User: The target is a bacterial MIP18 family-like domain-containing protein.

Target sequence: MTDSETSVKLWELDSTHPEKAETLRTALREVLDPELGLSVIELGLIRDVSMRQDKLHVQMILTTPYCPYGPALLEMTRSRAEQVLTVPTKIEIGREYWEPSMMEDGATADWGLL

Starting nanobody, numbered sequentially along the chain: QVQLVESGGALVQPGGSLRLSCAASGFTVNSGIMRWYRQAPGKEREWVAGINIPGSFTSYEDSVEGRFTISRDDARNTVYLQMNSLKPEDTAVYYCAALIILTPFYSVEYWGQGTQVTVSS

In silico complex, binder last:
Amino acid sequence: MTDSETSVKLWELDSTHPEKAETLRTALREVLDPELGLSVIELGLIRDVSMRQDKLHVQMILTTPYCPYGPALLEMTRSRAEQVLTVPTKIEIGREYWEPSMMEDGATADWGLL
Amino acid sequence: QVQLVESGGALVQPGGSLRLSCAASGFTVNSGIMRWYRQAPGKEREWVAGINIPGSFTSYEDSVEGRFTISRDDARNTVYLQMNSLKPEDTAVYYCAALIILTPFYSVEYWGQGTQVTVSS
């Protein structure tokens, strides 16, 4: 029985390799934005994931282009994905501008106090 | 000094099987992400299979999934690639690789010399 509303950003990988997608999502919840204390998953920063030409392609955005931790967060995401799925992984910077509506439900309430 | 030595490559007929071995020294195979790659003549090297550090998850390139199996023997410090139902397009030099993550921002990948697998009638 599902409880209250739950939103999950769906990826191409959820359709093509669902077990890999769930493994990755779980692992990336451990990759935290150091200023917000929320994971890249809770913030909705992982816009898509696909398996193409024997590589994992992760489309990711940042909450702001001026975040001094942006490059580190991108590399931590790439490294964690590669660590858990073992496939060579590349980060591709997404073109979307981040907005709070991209966050998982519930995470918005915590973040809104900032 | 980290070394990876592949063995087991051979000439086989289509539909045949081979097991490749990758003996490691200078590190333990359960401290790195172990992978197999292959490179066919005139093509780029491609990832084939991987096993994570705990040994709890394996993954495969789509064209070999269901036919190839990566495994690890920690006691012998060796990684294997069992290749079944071999096809001519599996013809390649196969490389063992280890990805050692030293920091969140720095990793090193070590490679073996390769072993030739040829699938032809």

Advisor: All structures and effects on binding here are computed estimates, untested by experiment.

User: The first round is p.Arg35Ile, in the binder's CDR1. Tell me plainly whether it helps or harms binding.

Advisor: The starting design has no reliable placement on the target, so Arg35's contacts are unknown. The swap harms predicted binding. Trading a long, positive side chain for a branched hydrophobic one leaves the placement unresolved, and the start remains the working design.

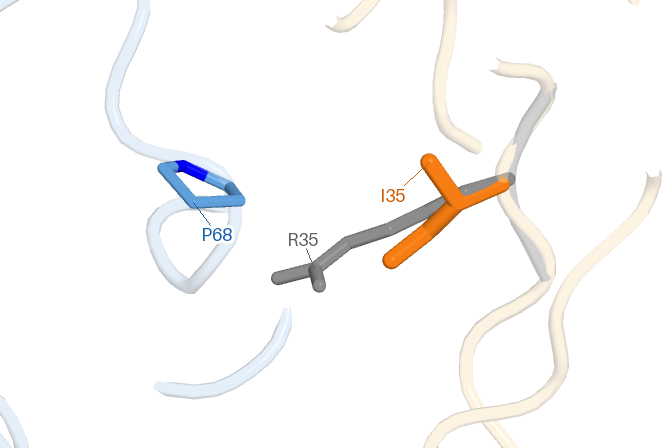
The p.Arg35Ile swap near target Pro68, with the old binder laid onto the new pose, the old side chain gray, the new one orange and the target blue. These views use one predicted model apiece and draw its polar contacts as dashes; the discussion ignores those that don't recur across predictions.

User: What's the verdict on p.Asn52Pro, in CDR2?

Advisor: Asn52 has no known partners either. The prediction is unfavourable, with weaker binding, and the pose stays uncertain. Proline restricts the backbone and removes hydrogen-bond donors, which may not suit this loop.

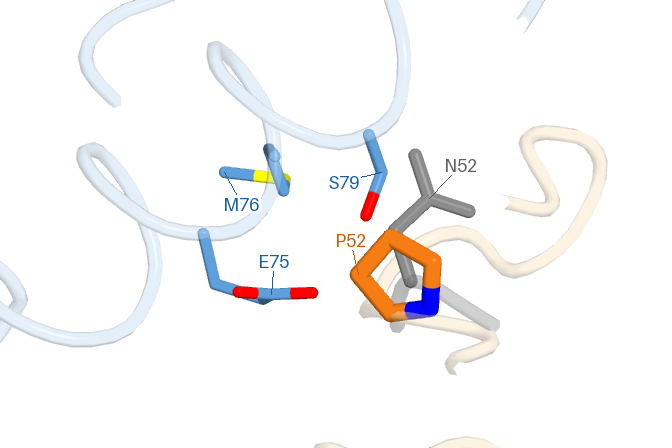
The p.Asn52Pro swap with target Glu75, Met76 and Ser79, the old binder overlaid on the new pose.

User: Does p.Ile33His, in CDR1, make this a weaker binder?

Advisor: What Ile33 touches is unclear, but yes, a weaker binder is predicted. Histidine puts a polar ring in place of a hydrocarbon, though no dependable contacts emerge to explain the loss.

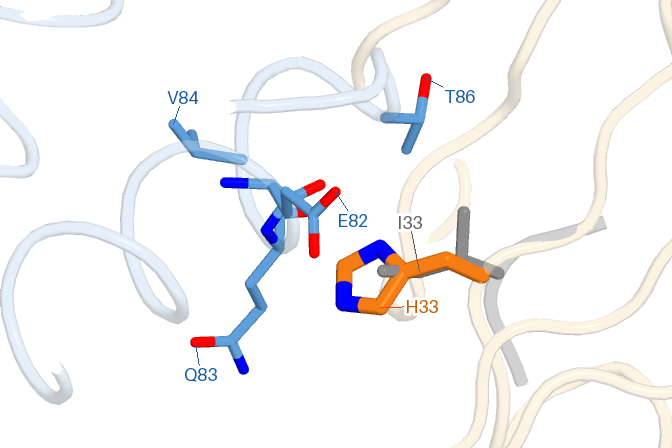
The p.Ile33His swap with target Glu82, Gln83, Val84 and Thr86.

User: Does p.Ile33Leu, at that same unplaced residue, impair binding?

Advisor: Yes, modelled binding is impaired, and the docking remains doubtful. Leucine matches isoleucine in size and greasiness but branches farther from the backbone, so shape may matter here.

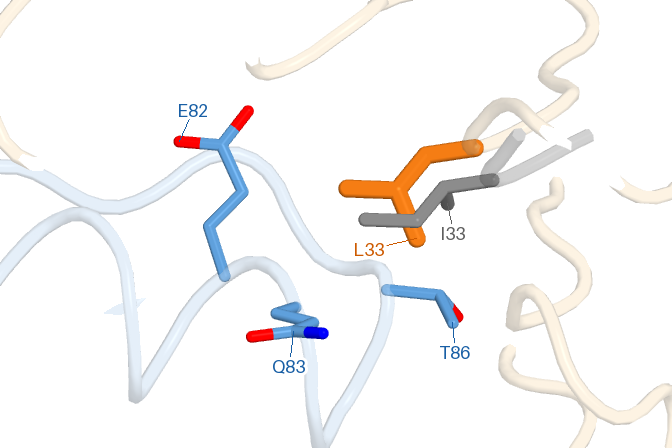
The p.Ile33Leu swap with target Glu82, Gln83 and Thr86.

User: Do p.Asn52Gln and p.Ser59Leu, together in CDR2, give the target a stronger partner than the working design?

Advisor: Neither old residue has assignable contacts. The pair gives a weaker predicted partner, again without a settled pose. One swap lengthens an amide and the other replaces a small hydroxyl side chain with hydrophobic bulk; either could be responsible.

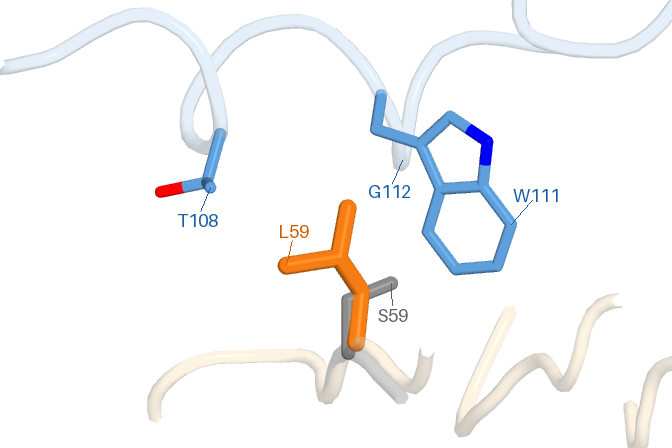
The p.Ser59Leu swap with target Thr108, Trp111 and Gly112, the old binder overlaid on the new pose.

User: Does combining p.Gly50Asn in CDR2 with p.Leu99His in CDR3 help or harm?

Advisor: The partners of Gly50 and Leu99 are unknown at this stage. The combination harms computed binding, and the placement is no clearer. Crowding at 50 or lost hydrophobicity at 99 could contribute, but the two cannot be separated.

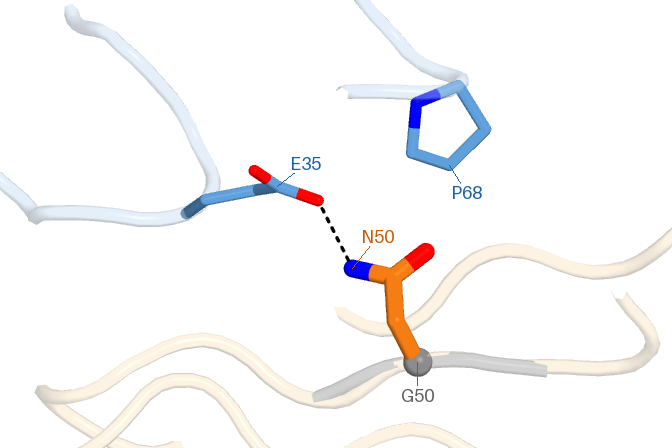
The p.Gly50Asn swap with target Glu35 and Pro68, the old binder overlaid on the new pose.

User: What's the verdict on p.Ile33Thr with p.Arg35Trp, at the two CDR1 residues whose contacts are still undefined?

Advisor: Unfavourable, with weaker binding expected. Position 33 becomes more polar while 35 trades its charge for a large ring, and there is no trustworthy pose to show which matters. The working design is still the start.

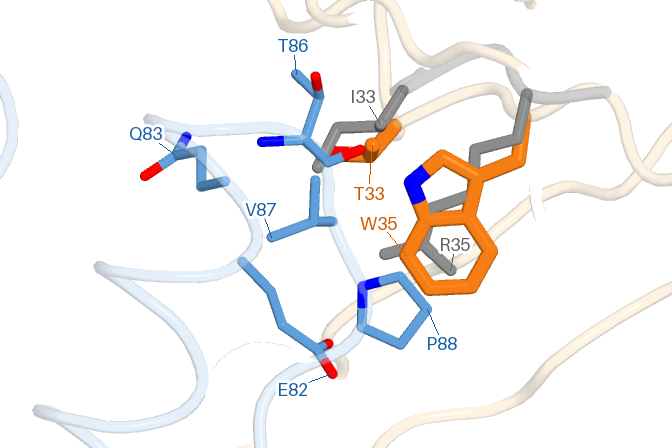
The p.Arg35Trp and p.Ile33Thr swaps with target Glu82, Gln83, Thr86, Val87 and Pro88.

User: Does p.Phe57Tyr, in CDR2, make a weaker binder?

Advisor: Phe57 has no established contacts. The variant is not weaker; it is predicted to be stronger, in fact. The nanobody now takes a well-defined position, with Tyr57 resting against Leu85 in a target helix. The added hydroxyl may suit a partly exposed site while the ring packs, although no hydrogen bond from it is evident. This becomes the working design.

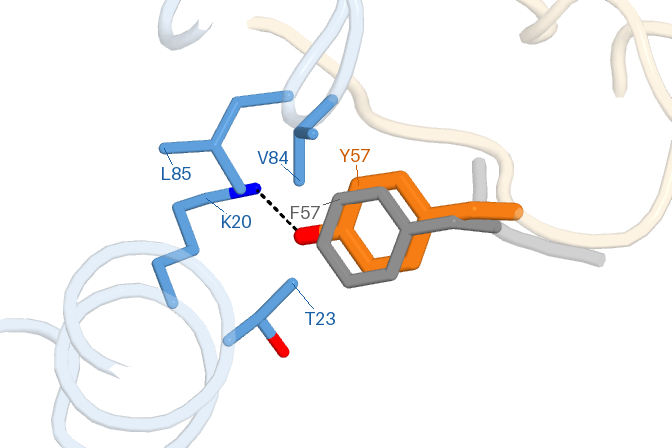
The p.Phe57Tyr swap with target Lys20, Thr23, Val84 and Leu85.

User: Does p.Tyr57Val, replacing that ring against target Leu85, impair binding?

Advisor: Yes, predicted binding is severely impaired, and the defined pose is lost. Valine is probably too short to cover the same surface. Since phenylalanine also trails tyrosine, both reach and the hydroxyl seem useful. Tyr57 stays.

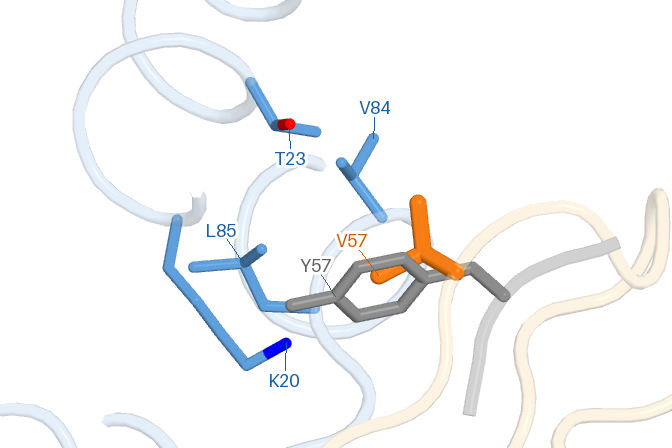
The p.Tyr57Val swap with target Lys20, Thr23, Val84 and Leu85.

User: Ile101, in CDR3, lies against target Gln83. Does p.Ile101Asn give the target a stronger partner?

Advisor: No, a far weaker one in the prediction, with no reliable placement. Glutamine has a polar tip but a hydrocarbon stem, and isoleucine plausibly packs along it in a way asparagine cannot. Ile101 is retained.

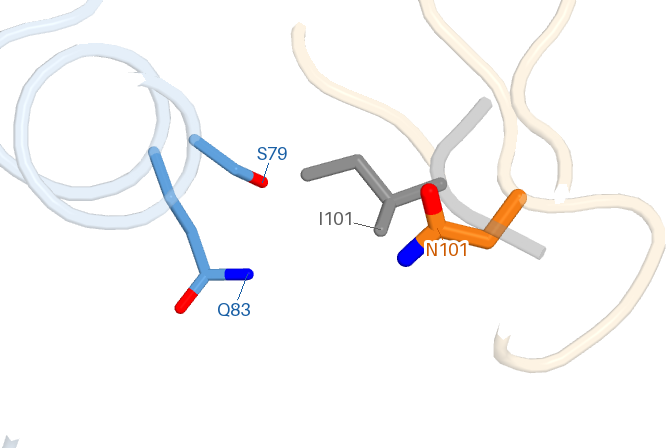
The p.Ile101Asn swap with target Ser79 and Gln83, the variant overlaid on the earlier design's pose.

User: Phe105, also in CDR3, contacts Ala72 and Met76 on the target's helix. Tell me plainly whether p.Phe105Thr helps or harms.

Advisor: It helps predicted binding. Thr105 keeps the Ala72 contact and meets target Glu75 instead of Met76. Elsewhere, the binder's framework Glu46 no longer holds its negative charge close to target Asp54. The smaller, polar residue may let the nanobody settle with less repulsion. The swap joins the working design.

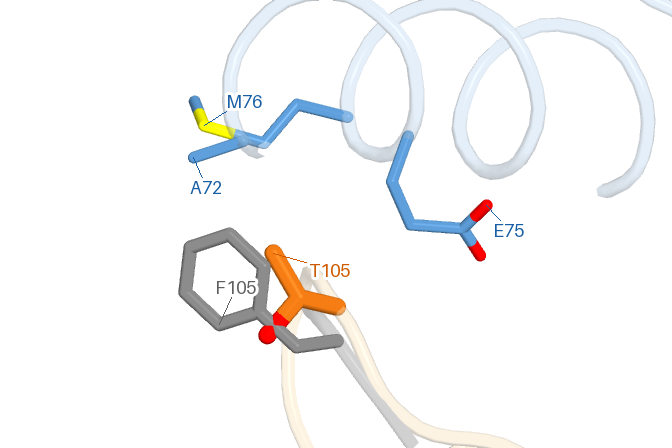
The p.Phe105Thr swap with target Ala72, Glu75 and Met76.

User: Gly32, in CDR1, makes no consistent contact with the target. What's the verdict on p.Gly32Ala?

Advisor: Favourable: modelled binding improves. Ala32 has no regular partner either, but binder Arg35 now leans against target Glu82. Alanine allows fewer backbone shapes than glycine, so it may steady the loop and help position Arg35. It is carried forward.

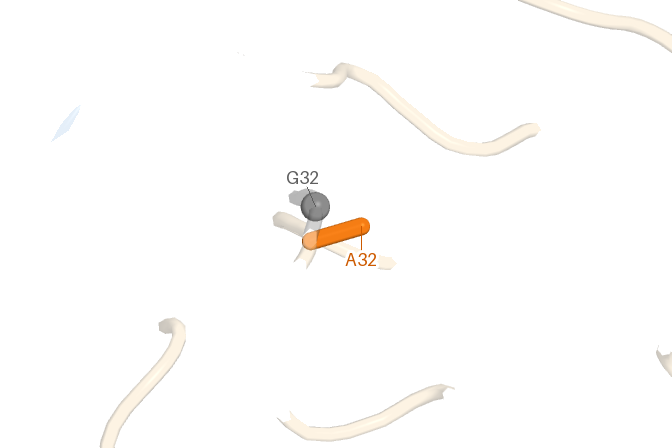
The p.Gly32Ala swap, with no target residue near enough to draw.

User: Ser59, in CDR2, hydrogen-bonds to the target's Thr86 and the backbone of its Leu85. Does p.Ser59Tyr make a weaker binder?

Advisor: Yes, a much weaker one is predicted, and its position on the target becomes uncertain. Serine sits close to the target's main chain, where a large ring probably cannot fit. The working design keeps serine this round.

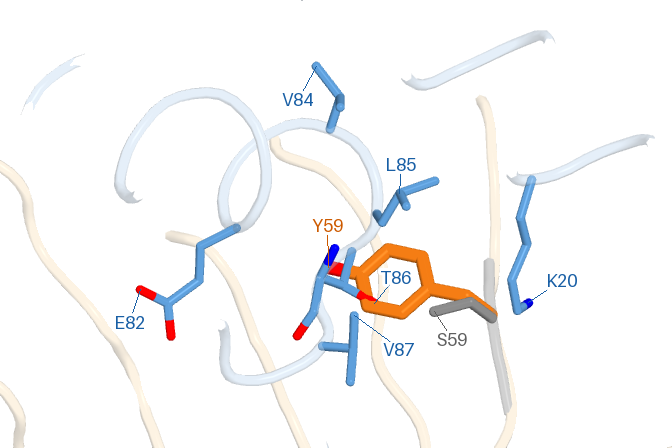
The p.Ser59Tyr swap with target Val84, Leu85, Thr86 and neighbours, the variant overlaid on the earlier design's pose.

User: Ser56, in the same loop, has no lasting target contact. Does p.Ser56Asp impair binding?

Advisor: No, it improves computed binding and is kept. Asp56 forms no steady contact, and binder Pro104 loses touch with target Met76, so the contacts do not explain the gain. An effect on loop shape or longer-range electrostatics is possible.

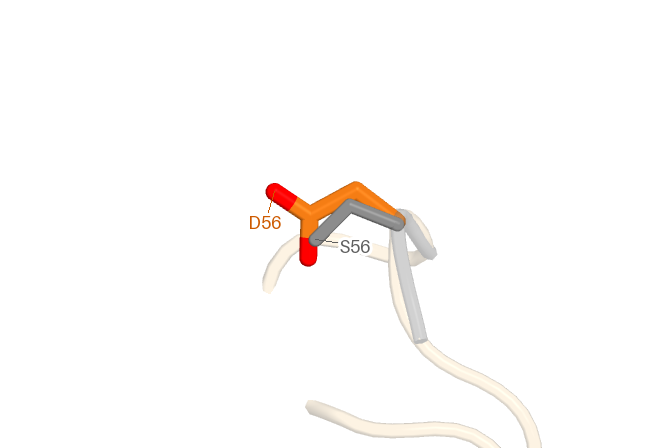
The p.Ser56Asp swap, with no target residue near enough to draw.

User: Ile33 in CDR1 now rests on target Gln83 and Thr86, while Ser59 in CDR2 retains its hydrogen bonds to target Leu85 and Thr86. Do p.Ile33Val and p.Ser59Gly together give the target a stronger partner?

Advisor: Yes, a stronger predicted partner. Val33 keeps only Thr86, and Gly59 merely grazes Leu85 and Thr86. However, framework Trp47 gains a hydrogen bond to the backbone of target Thr86, binder Tyr57 reaches that residue too, and binder Pro104 regains target Met76. Trimming side chains may let the surfaces seat more closely, outweighing serine's lost bonds. Neither swap can be credited alone, and both enter the working design.

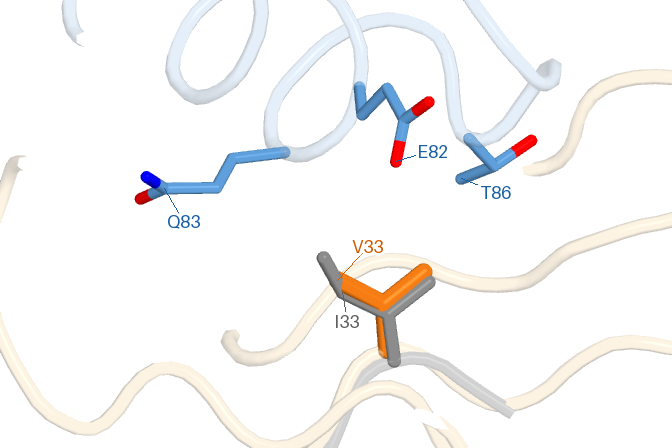
The p.Ile33Val swap with target Glu82, Gln83 and Thr86.

User: Tyr57 in CDR2 now covers target Val84, Leu85 and Thr86, and Pro104 in CDR3 meets target Met76. Does p.Tyr57Leu with p.Pro104His help or harm?

Advisor: It greatly harms expected binding, leaving no dependable pose. Leucine lacks tyrosine's flat ring and hydroxyl, while histidine gives up proline's rigidity and adds polarity beside a methionine. The earlier valine result makes position 57 a suspect, but this round isolates neither swap. Both are dropped.

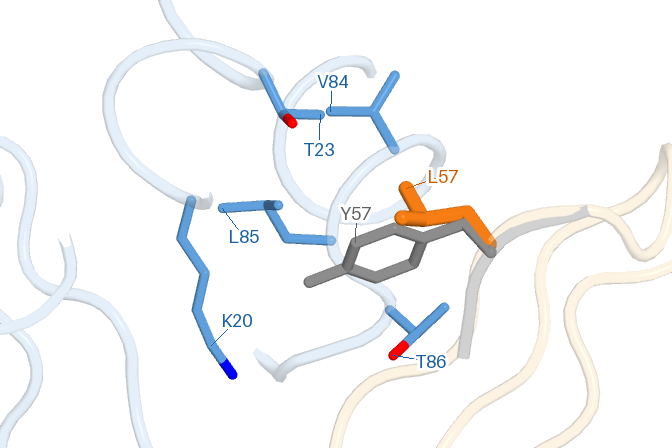
The p.Tyr57Leu swap with target Lys20, Thr23, Val84, Leu85 and Thr86, the variant overlaid on the earlier design's pose.

User: Which design comes out best overall?

Advisor: The one carrying p.Gly32Ala, p.Ile33Val, p.Ser56Asp, p.Phe57Tyr, p.Ser59Gly and p.Phe105Thr. It is predicted to bind far better than the start, with a confidently modelled interface.

Its sequence: QVQLVESGGALVQPGGSLRLSCAASGFTVNSAVMRWYRQAPGKEREWVAGINIPGDYTGYEDSVEGRFTISRDDARNTVYLQMNSLKPEDTAVYYCAALIILTPTYSVEYWGQGTQVTVSS

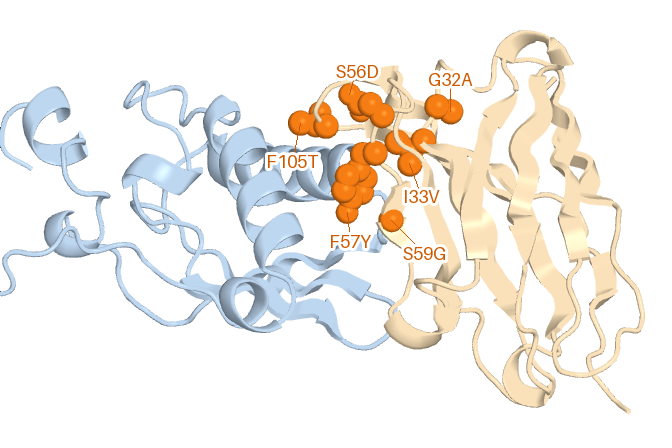
The whole final complex, with the target pale blue, the binder pale orange and side chains that differ from the start as orange spheres.

User: What does this target want from a binder?

Advisor: The predictions favour a close fit along the target's helical surface from Ala72 to Leu85 and the stretch through Pro88. Binder Arg35 forms a salt bridge with target Glu82, hydrogen-bonds to the Thr86 backbone and lies against Pro88. The framework contributes too: Trp47 contacts target Asp54 and Thr86 through Pro88, Tyr37 meets Pro88, Glu46 and Glu61 touch Asp54, and Asp62 hydrogen-bonds to target His17.

Along the helix, the favoured binder has tyrosine at 57 over Val84 and Leu85, hydrophobic Leu99 and Ile101 against Glu82 and Gln83, and compact Pro104 and Thr105 around Met76. Valine at 33 and glycine at 59 are favoured as a pair beside target Thr86, while alanine at 32 and aspartate at 56 appear to help indirectly.

The predictions argue most strongly against a bulky ring at 59, an aliphatic replacement for Tyr57, and a polar amide in place of Ile101.